The target is an ABM domain-containing protein.

Target sequence: MTEVLEITTLQLAGGLTAADFIDANTDINAYLRRQPGFRWRRIVQREDRTILDIVAYDDLARARAGAAGITGEMGDSPVHDTIDHSTVDWQMTTVLQHVEGPRR

Starting nanobody, numbered sequentially along the chain: EVQLVESGGGLVQAGESLRLSCAASGSISSAYYAGWYRQPPGKQREGVAAITFRGTIEYAESVKGRFAISKANAKNTVYLQMNSLRPEDTAVYYCKVLKDASTYWGQGTQVTVSS

Folding the sequences together gives this model.
């Protein structure tokens, strides 16, 4: 079983802030927690304000099923109104190596 | 794996119209995004028009009112109707589709608008 990261880069729709995007993801986060093989999600922002949304799954099949529901079951989510869809770059990636940091 | 083939480009005079077609080798009804981009000579590629999975249509400000995007799901084809063409619309036009967590681009079709 090889961990897969679904990686999405996007710009927000005009006039919206990162906080607006995070708020609009409440239902998406609940949806993700229900998905078989969902591991974690990290939403980060670059210095140029680009959002990088990373969702980890147990494997590619789980990642594809999770992603399909974003436009299916969750097609009416407010998150879709926060995204400039023309700026989206979307890909599945396979984790080749994971190195755990020392315990703190 | 989706292949995209653009057609309909060419040389036209200012004020004339062209219609671009982007034929996909597979279904685009479930695509997250289907759209048109262009790269003018010596400039970066820029977005022109798009249809999202919800059917929302978006246009670049410079083409609003002149260009119209449409999608024929039964034909797996995305169209760009370009009216009232201007010399600054001269560019290579590319089709882009996002589907199944993958980004697909066509090869591009040249549009040249002479004054």
């Amino acid at each position: 079983m090889t961990e897969v990261l679904e990686i999405t880069t996007l710009q927000l729709a005009g006039g919206l802030t990162a906080a607006d995007f995070i708020d609009a993801n409440t239902d998406i986060n609940a949806y993700l927690r229900r998905q078989p093989g969902f591991r974690w999600r990290r939403i980060v922002q670059r210095e140029d304000r680009t959002i990088l949304d990373i969702v980890a799954y147990d494997d590619l099949a789980r990642a594809r099923a999770g992603a399909a529901g974003i436009t299916g079951e969750m097609g009416d989510s407010p998150v879709h109104d926060t995204i400039d869809h023309s700026t989206v770059d979307w890909q599945m990636t396979t984790v080749l190596q994971h190195v755990e940091g020392p315990r703190r | 794996e989706v292949q995209l083939v653009e057609s309909g480009g060419g040389l036209v005079q200012a004020g004339e119209s062209l219609r671009l077609s982007c034929a996909a080798s597979g279904s685009i009804s479930s695509a997250y995004y289907a759209g048109w981009y262009r790269q003018p000579p010596g400039k970066q590629r820029e977005g022109v028009a798009a249809i999202t999975f919800r059917g929302t249509i978006e246009y670049a400000e410079s083409v609003k009112g002149r260009f119209a995007i449409s999608k024929a799901n039964a034909k797996n084809t995305v169209y760009l109707q370009m009216n009232s063409l201007r010399p600054e619309d001269t560019a290579v036009y590319y089709c882009k589709v996002l589907k199944d967590a993958s980004t697909y681009w066509g090869q591009g079709t040249q549009v040249t608008v002479s004054s």

All structures and effects on binding described here are computed estimates, plausible at best, and none has been measured.

## Variant 1: Y32D

Y32D, in CDR1, ranks far lower than the starting design, which is the initial baseline. The binder's Tyr32 rests against the target's Thr71, His85, Val88 and Trp90 and hydrogen bonds to His85. With aspartate, no reliable binding arrangement is predicted. A short, charged side chain probably cannot replace a ring that spans this partly hydrophobic patch.

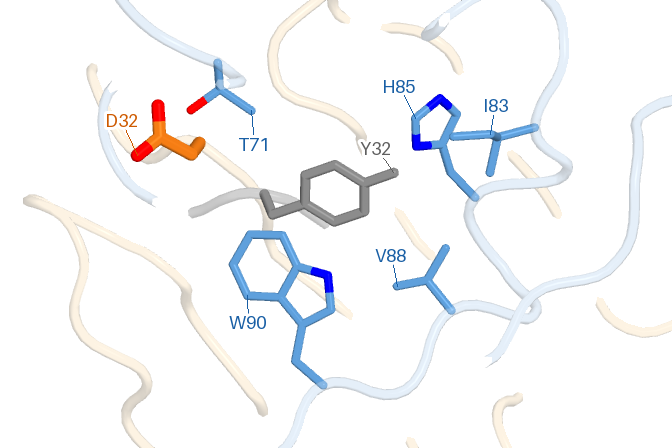
Y32D is shown near the target's Thr71, His85, Val88 and Trp90, with the old side chain in gray, the new one in orange and target residues in blue. Dashes in these pictures mark polar contacts in a single prediction; the text goes by what most predictions agree on, which may be fewer bonds.

## Variant 2: Y32R

Arginine at the same position, Y32R, is expected to hurt binding greatly. The placement of the nanobody again becomes uncertain. Arginine has the reach that aspartate lacks, so length alone seems insufficient to replace the tyrosine. Either charge may be costly beside the target's Val88 and Trp90.

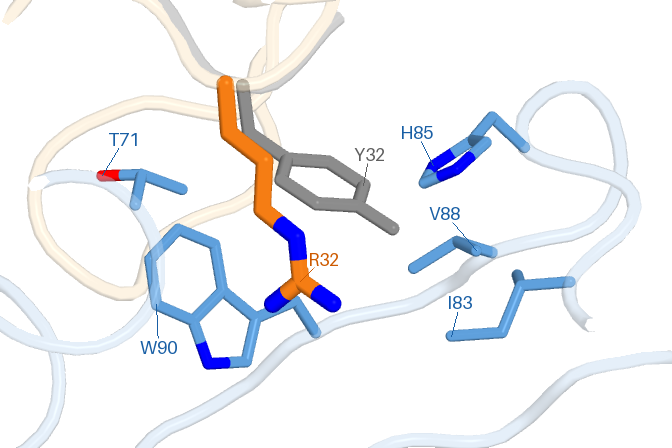
Y32R is shown with the target's Thr71, Ile83, His85, Val88 and Trp90.

## Variant 3: A101W

The CDR3 mutation A101W ranks about level with the baseline and is not adopted. Ala101 touches the target's Trp90, Gln91 and Met92. Tryptophan keeps Trp90 and Met92, gives up Gln91 and extends to Arg64, Ala67 and Ala68, while the binder's Phe53 loses contact with the target's Gly75. There appears to be room for a large ring here, but filling it brings no net predicted benefit.

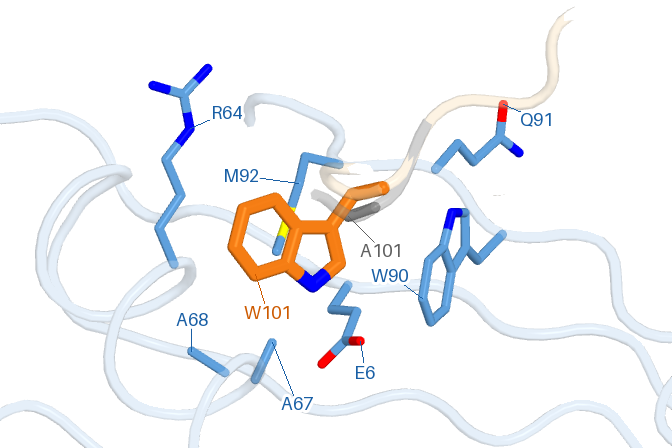
A101W is shown among the target's Arg64, Ala67, Ala68, Trp90, Gln91 and Met92.

## Variant 4: F53H

F53H, in CDR2, ranks lower than the baseline. Histidine retains the phenylalanine's contacts with the target's Thr71, Gly75 and His80 and adds a hydrogen bond to the Gly75 backbone. Elsewhere, the binder's Tyr32 gains packing and a hydrogen bond with His80 but leaves Val88, and its Ala101 reaches the target's Glu6. The added contacts do not account for the decline. The smaller, more polar ring may bury less favorably than phenylalanine.

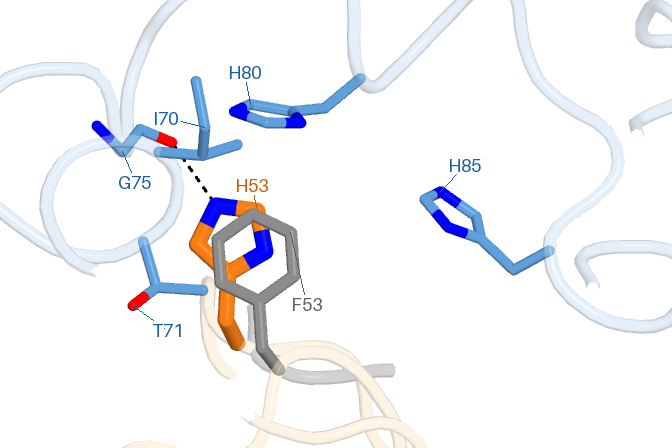
F53H is shown beside the target's Thr71, Gly75 and His80.

## Variant 5: A101D

Placing aspartate in CDR3 with A101D is expected to hurt. The alanine lies against the target's Trp90, Gln91 and Met92, whereas the variant yields no dependable model of the complex. Since tryptophan is tolerated here, size is an unlikely cause. More plausibly, a carboxylate pays a penalty for shedding water next to Trp90 and Met92.

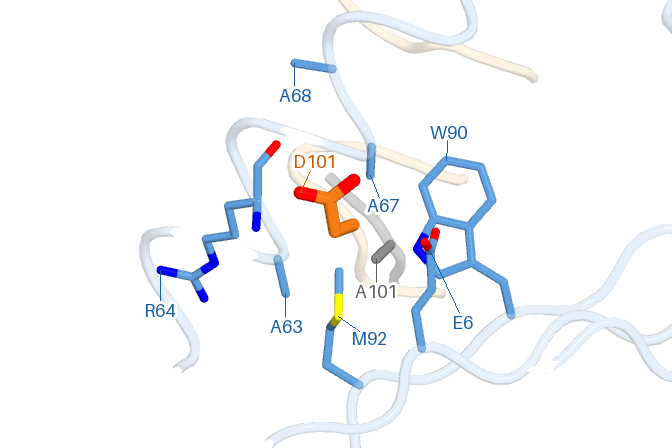
A101D is shown with nearby target residues, including Glu6, Arg64, Trp90 and Met92.

## Variant 6: F53V

With F53V, the design ranks lower. Phe53 covers the target's Thr71, Gly75 and His80, but with valine the nanobody has no well-defined predicted position. Valine is hydrophobic, yet it may be too short to cover the same surface.

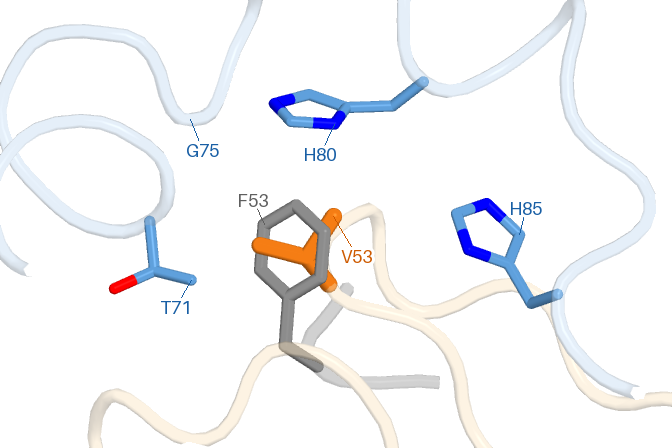
F53V is shown with the target's Thr71, Gly75, His80 and His85.

## Variant 7: L98I

L98I, in CDR3, is expected to help and becomes the new baseline. Leucine contacts the target's Val88 and Trp90, while isoleucine contacts only Trp90, and the binder's Phe53 also slips away from Gly75. These losses leave the improvement unexplained. Isoleucine has the same size as leucine but branches closer to the backbone, which could steady the local conformation or give a better fit against Trp90.

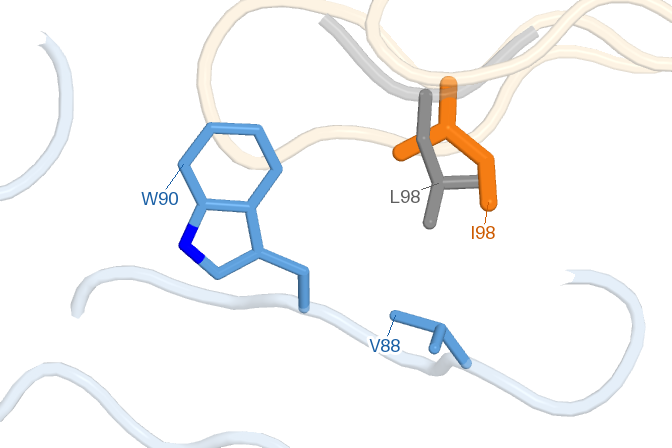
L98I is shown against the target's Val88 and Trp90.

## Variant 8: F53I

On the baseline carrying Ile98, F53I ranks far lower. Isoleucine touches the target's Thr71 and His80, just as phenylalanine does. The binder's neighboring Arg54 even gains packing against Asp76 and hydrogen bonds to the backbone of Asp76 and Ser77, so the contacts offer no clear reason for the drop. Together with histidine and valine, this result suggests that the site prefers a ring that is both flat and nonpolar.

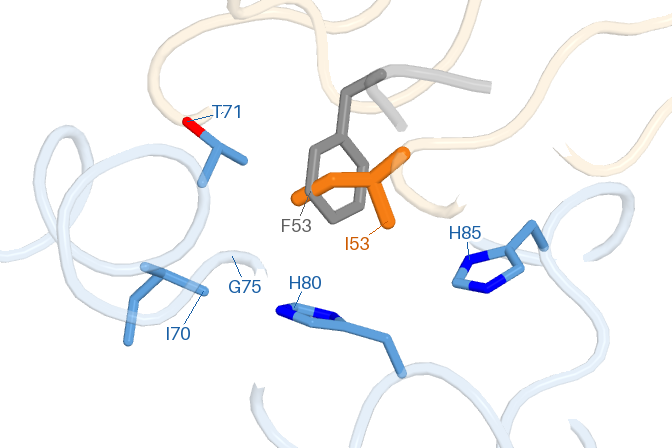
F53I is shown near the target's Thr71, Gly75, His80 and His85.

## Variant 9: T52I

The CDR2 mutation T52I ranks higher and joins L98I in the baseline. Both threonine and isoleucine lie against the target's His85, but isoleucine offers a larger, wholly nonpolar surface that may suit the face of the ring better. Elsewhere, the binder's Phe53 regains the target's Gly75, Ile98 picks up Val88, and Lys96 forms a hydrogen bond to the Val88 backbone. The binder's Glu58 also no longer sits close to the like-charged Asp84 of the target. The benefit may therefore come partly from a better seating of the whole interface.

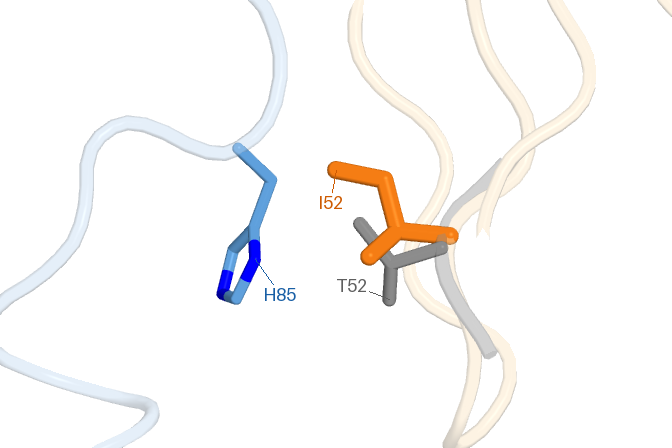
T52I is shown next to the target's His85.

## Variant 10: Y33L

Y33L, in CDR1, is expected to help, and it is carried forward with T52I and L98I. Tyrosine touches the target's His85 and Ser86, whereas leucine touches only Ser86. The binder's framework residue Tyr37 now also packs against Ser86, and its Ala101 forms a backbone-to-backbone hydrogen bond with the target's Gln91.

There are apparent costs: the binder's Phe53 loses Gly75, its Arg54 loses a salt bridge with Asp81, and its Glu58 returns to the vicinity of Asp84. One interpretation is that the smaller side chain lets the nanobody settle closer to the target's Ser86 and the strand beyond it, outweighing these changes.

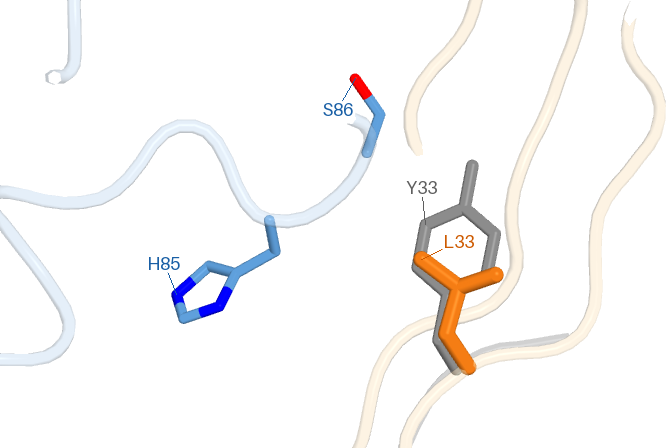
Y33L is shown beside the target's His85 and Ser86.

## Variant 11: I98T

A much lower ranking follows from I98T. Ile98 now contacts both Val88 and Trp90 of the target, and threonine keeps only Trp90. The binder's Ala101 loses its backbone hydrogen bond with Gln91, and its Thr103 loses both a hydrogen bond to Asp89 and a backbone pairing with Trp90. Threonine branches like isoleucine but is smaller and polar, so weaker hydrophobic packing may loosen CDR3 along the target strand.

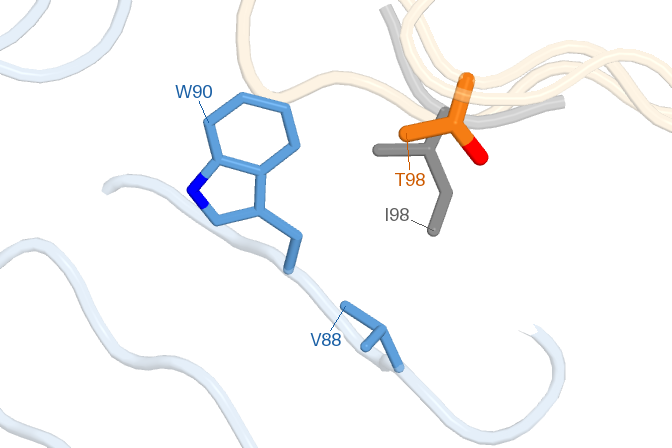
I98T is shown with the target's Val88 and Trp90.

## Variant 12: A101E

A101E is expected to hurt substantially. Glutamate preserves the alanine's contacts with the target's Trp90 and Met92 and adds Ala67, but the backbone hydrogen bond with Gln91 disappears. As with aspartate, a negative charge seems poorly suited to these nonpolar neighbors, and it may also disturb the pairing of the two backbones.

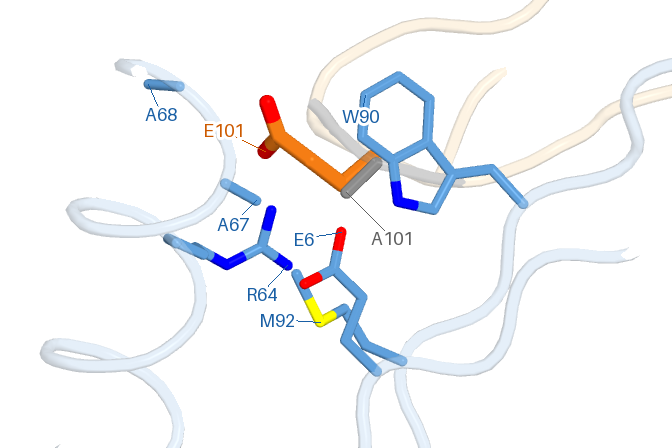
A101E is shown among the target's Glu6, Arg64, Ala67, Trp90 and Met92.

## Variant 13: I98Y

Relative to the baseline, I98Y ranks far lower. Isoleucine fits against the target's Val88 and Trp90, while tyrosine leaves the binding geometry unresolved. The ring is probably too bulky for this spot, which is also served by the binder's Tyr32.

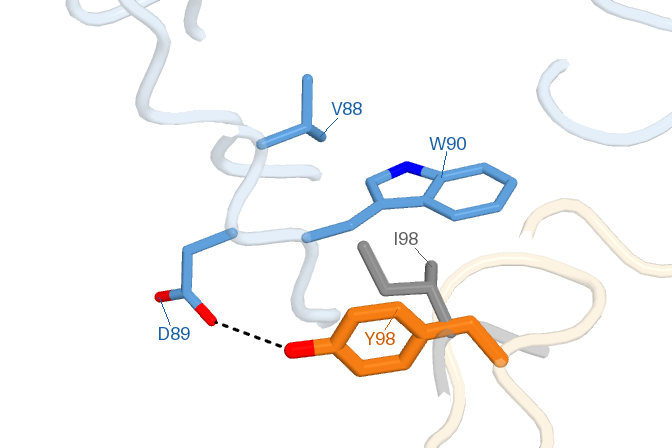
I98Y is shown near the target's Val88, Asp89 and Trp90.

## Variant 14: L33S

The CDR1 mutation L33S is expected to hurt. Leucine packs against the target's Ser86, but serine makes no consistent contact with the target. The binder's Lys96 loses a hydrogen bond to the Ser86 backbone, while its Glu58 gains one. Although leucine improves on tyrosine, shrinking further seems to remove useful packing, which points to a medium-sized nonpolar side chain.

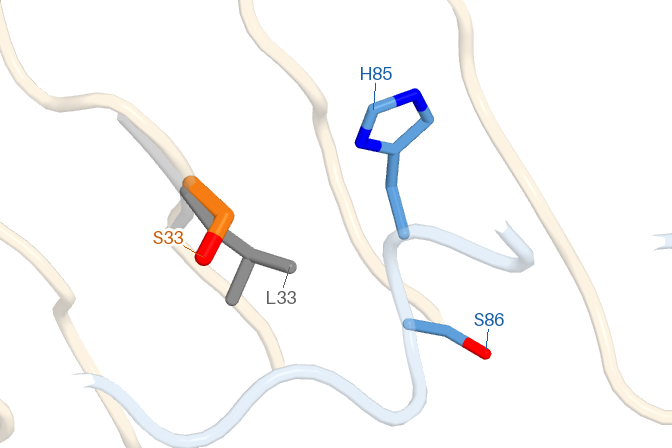
L33S is shown with the target's His85 and Ser86.

## Variant 15: I98V

I98V removes a single carbon and ranks far lower. Valine holds on to the target's Trp90 but loses Val88. The target's Asp89 gains a salt bridge with the binder's Lys96 and loses its hydrogen bond with the binder's Thr103. Because valine is nonpolar and still fares poorly, polarity alone is unlikely to explain the threonine result. The position appears to need the full volume of isoleucine or leucine.

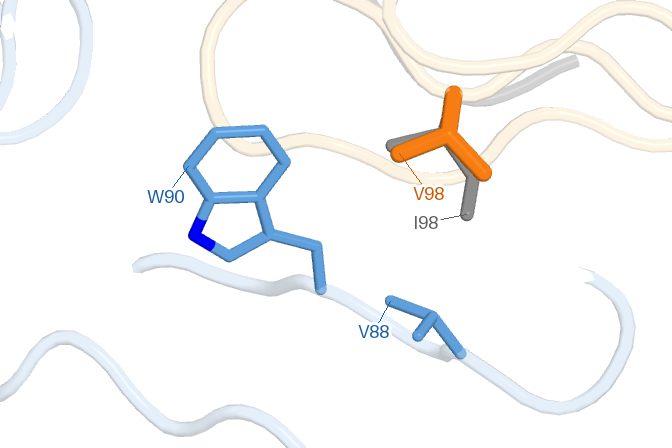
I98V is shown against the target's Val88 and Trp90.

## Variant 16: Y32K

Lysine in CDR1, Y32K, is expected to hurt severely. The baseline tyrosine still contacts the target's Thr71, His85, Val88 and Trp90 and hydrogen bonds to His85, whereas no trustworthy complex emerges with lysine. This agrees with aspartate and arginine, although charged replacements alone cannot separate the cost of adding a charge from that of losing the ring.

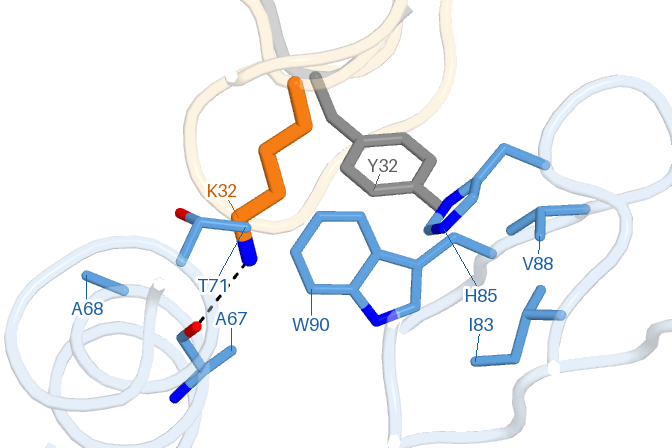
Y32K is shown with nearby target residues, including Thr71, His85, Val88 and Trp90.

## Variant 17: T103L

T103L, in CDR3, ranks far below the baseline. Threonine hydrogen bonds to the target's Asp89 and to the backbone of Trp90, and its own backbone also pairs with Trp90. Leucine merely rests against Asp89. The binder's Lys96 and Ala101 also lose their hydrogen bonds to the backbone of Ser86 and Gln91, respectively. The threonine hydroxyl probably helps to align CDR3 with this strand, a role that a nonpolar side chain cannot fill.

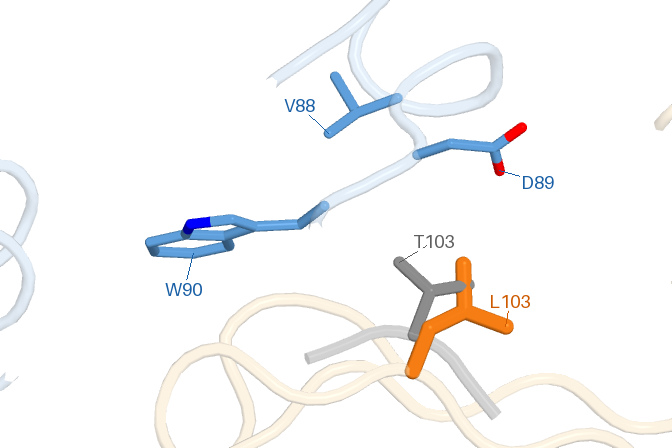
T103L is shown beside the target's Val88, Asp89 and Trp90.

## Final design and target preferences

The best design combines Y33L, T52I and L98I. It ranks far higher than the starting nanobody, and its interface is predicted with confidence.

Final sequence: EVQLVESGGGLVQAGESLRLSCAASGSISSAYLAGWYRQPPGKQREGVAAIIFRGTIEYAESVKGRFAISKANAKNTVYLQMNSLRPEDTAVYYCKVIKDASTYWGQGTQVTVSS

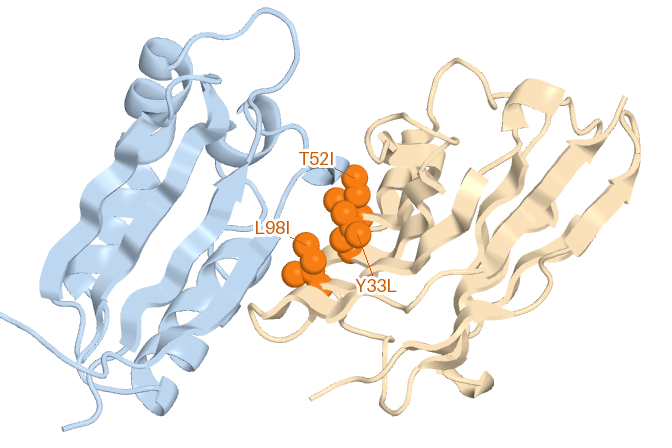
The final complex is shown with the target in pale blue, the binder in pale orange and the side chains that differ from the start as orange spheres.

The modelled interface centers on the target's stretch from His85 to Met92, with Thr71 and His80 alongside. The predictions favor aromatic rings at two binder positions: Tyr32, which spans Thr71, His85, Val88 and Trp90, and Phe53, which covers Thr71 and His80. They favor medium-sized aliphatic side chains at three others: Leu33 against Ser86, Ile52 against His85, and Ile98 against Val88 and Trp90.

Hydrogen bonds complete the predicted fit. The binder's Thr103 engages Asp89 and Trp90, and its Ala101 pairs with the Gln91 backbone. Position 101 accepts tryptophan in the starting design, but to no advantage. The binder's Tyr37, Arg54 and Lys96 also bond to the target backbone, although these positions are untested.

The predictions disfavor charged residues at binder position 32, acidic residues at 101, serine at 33, and histidine, valine or isoleucine at 53. They also argue against side chains smaller or much larger than isoleucine at 98, and against trading the hydroxyl at 103 for a nonpolar group.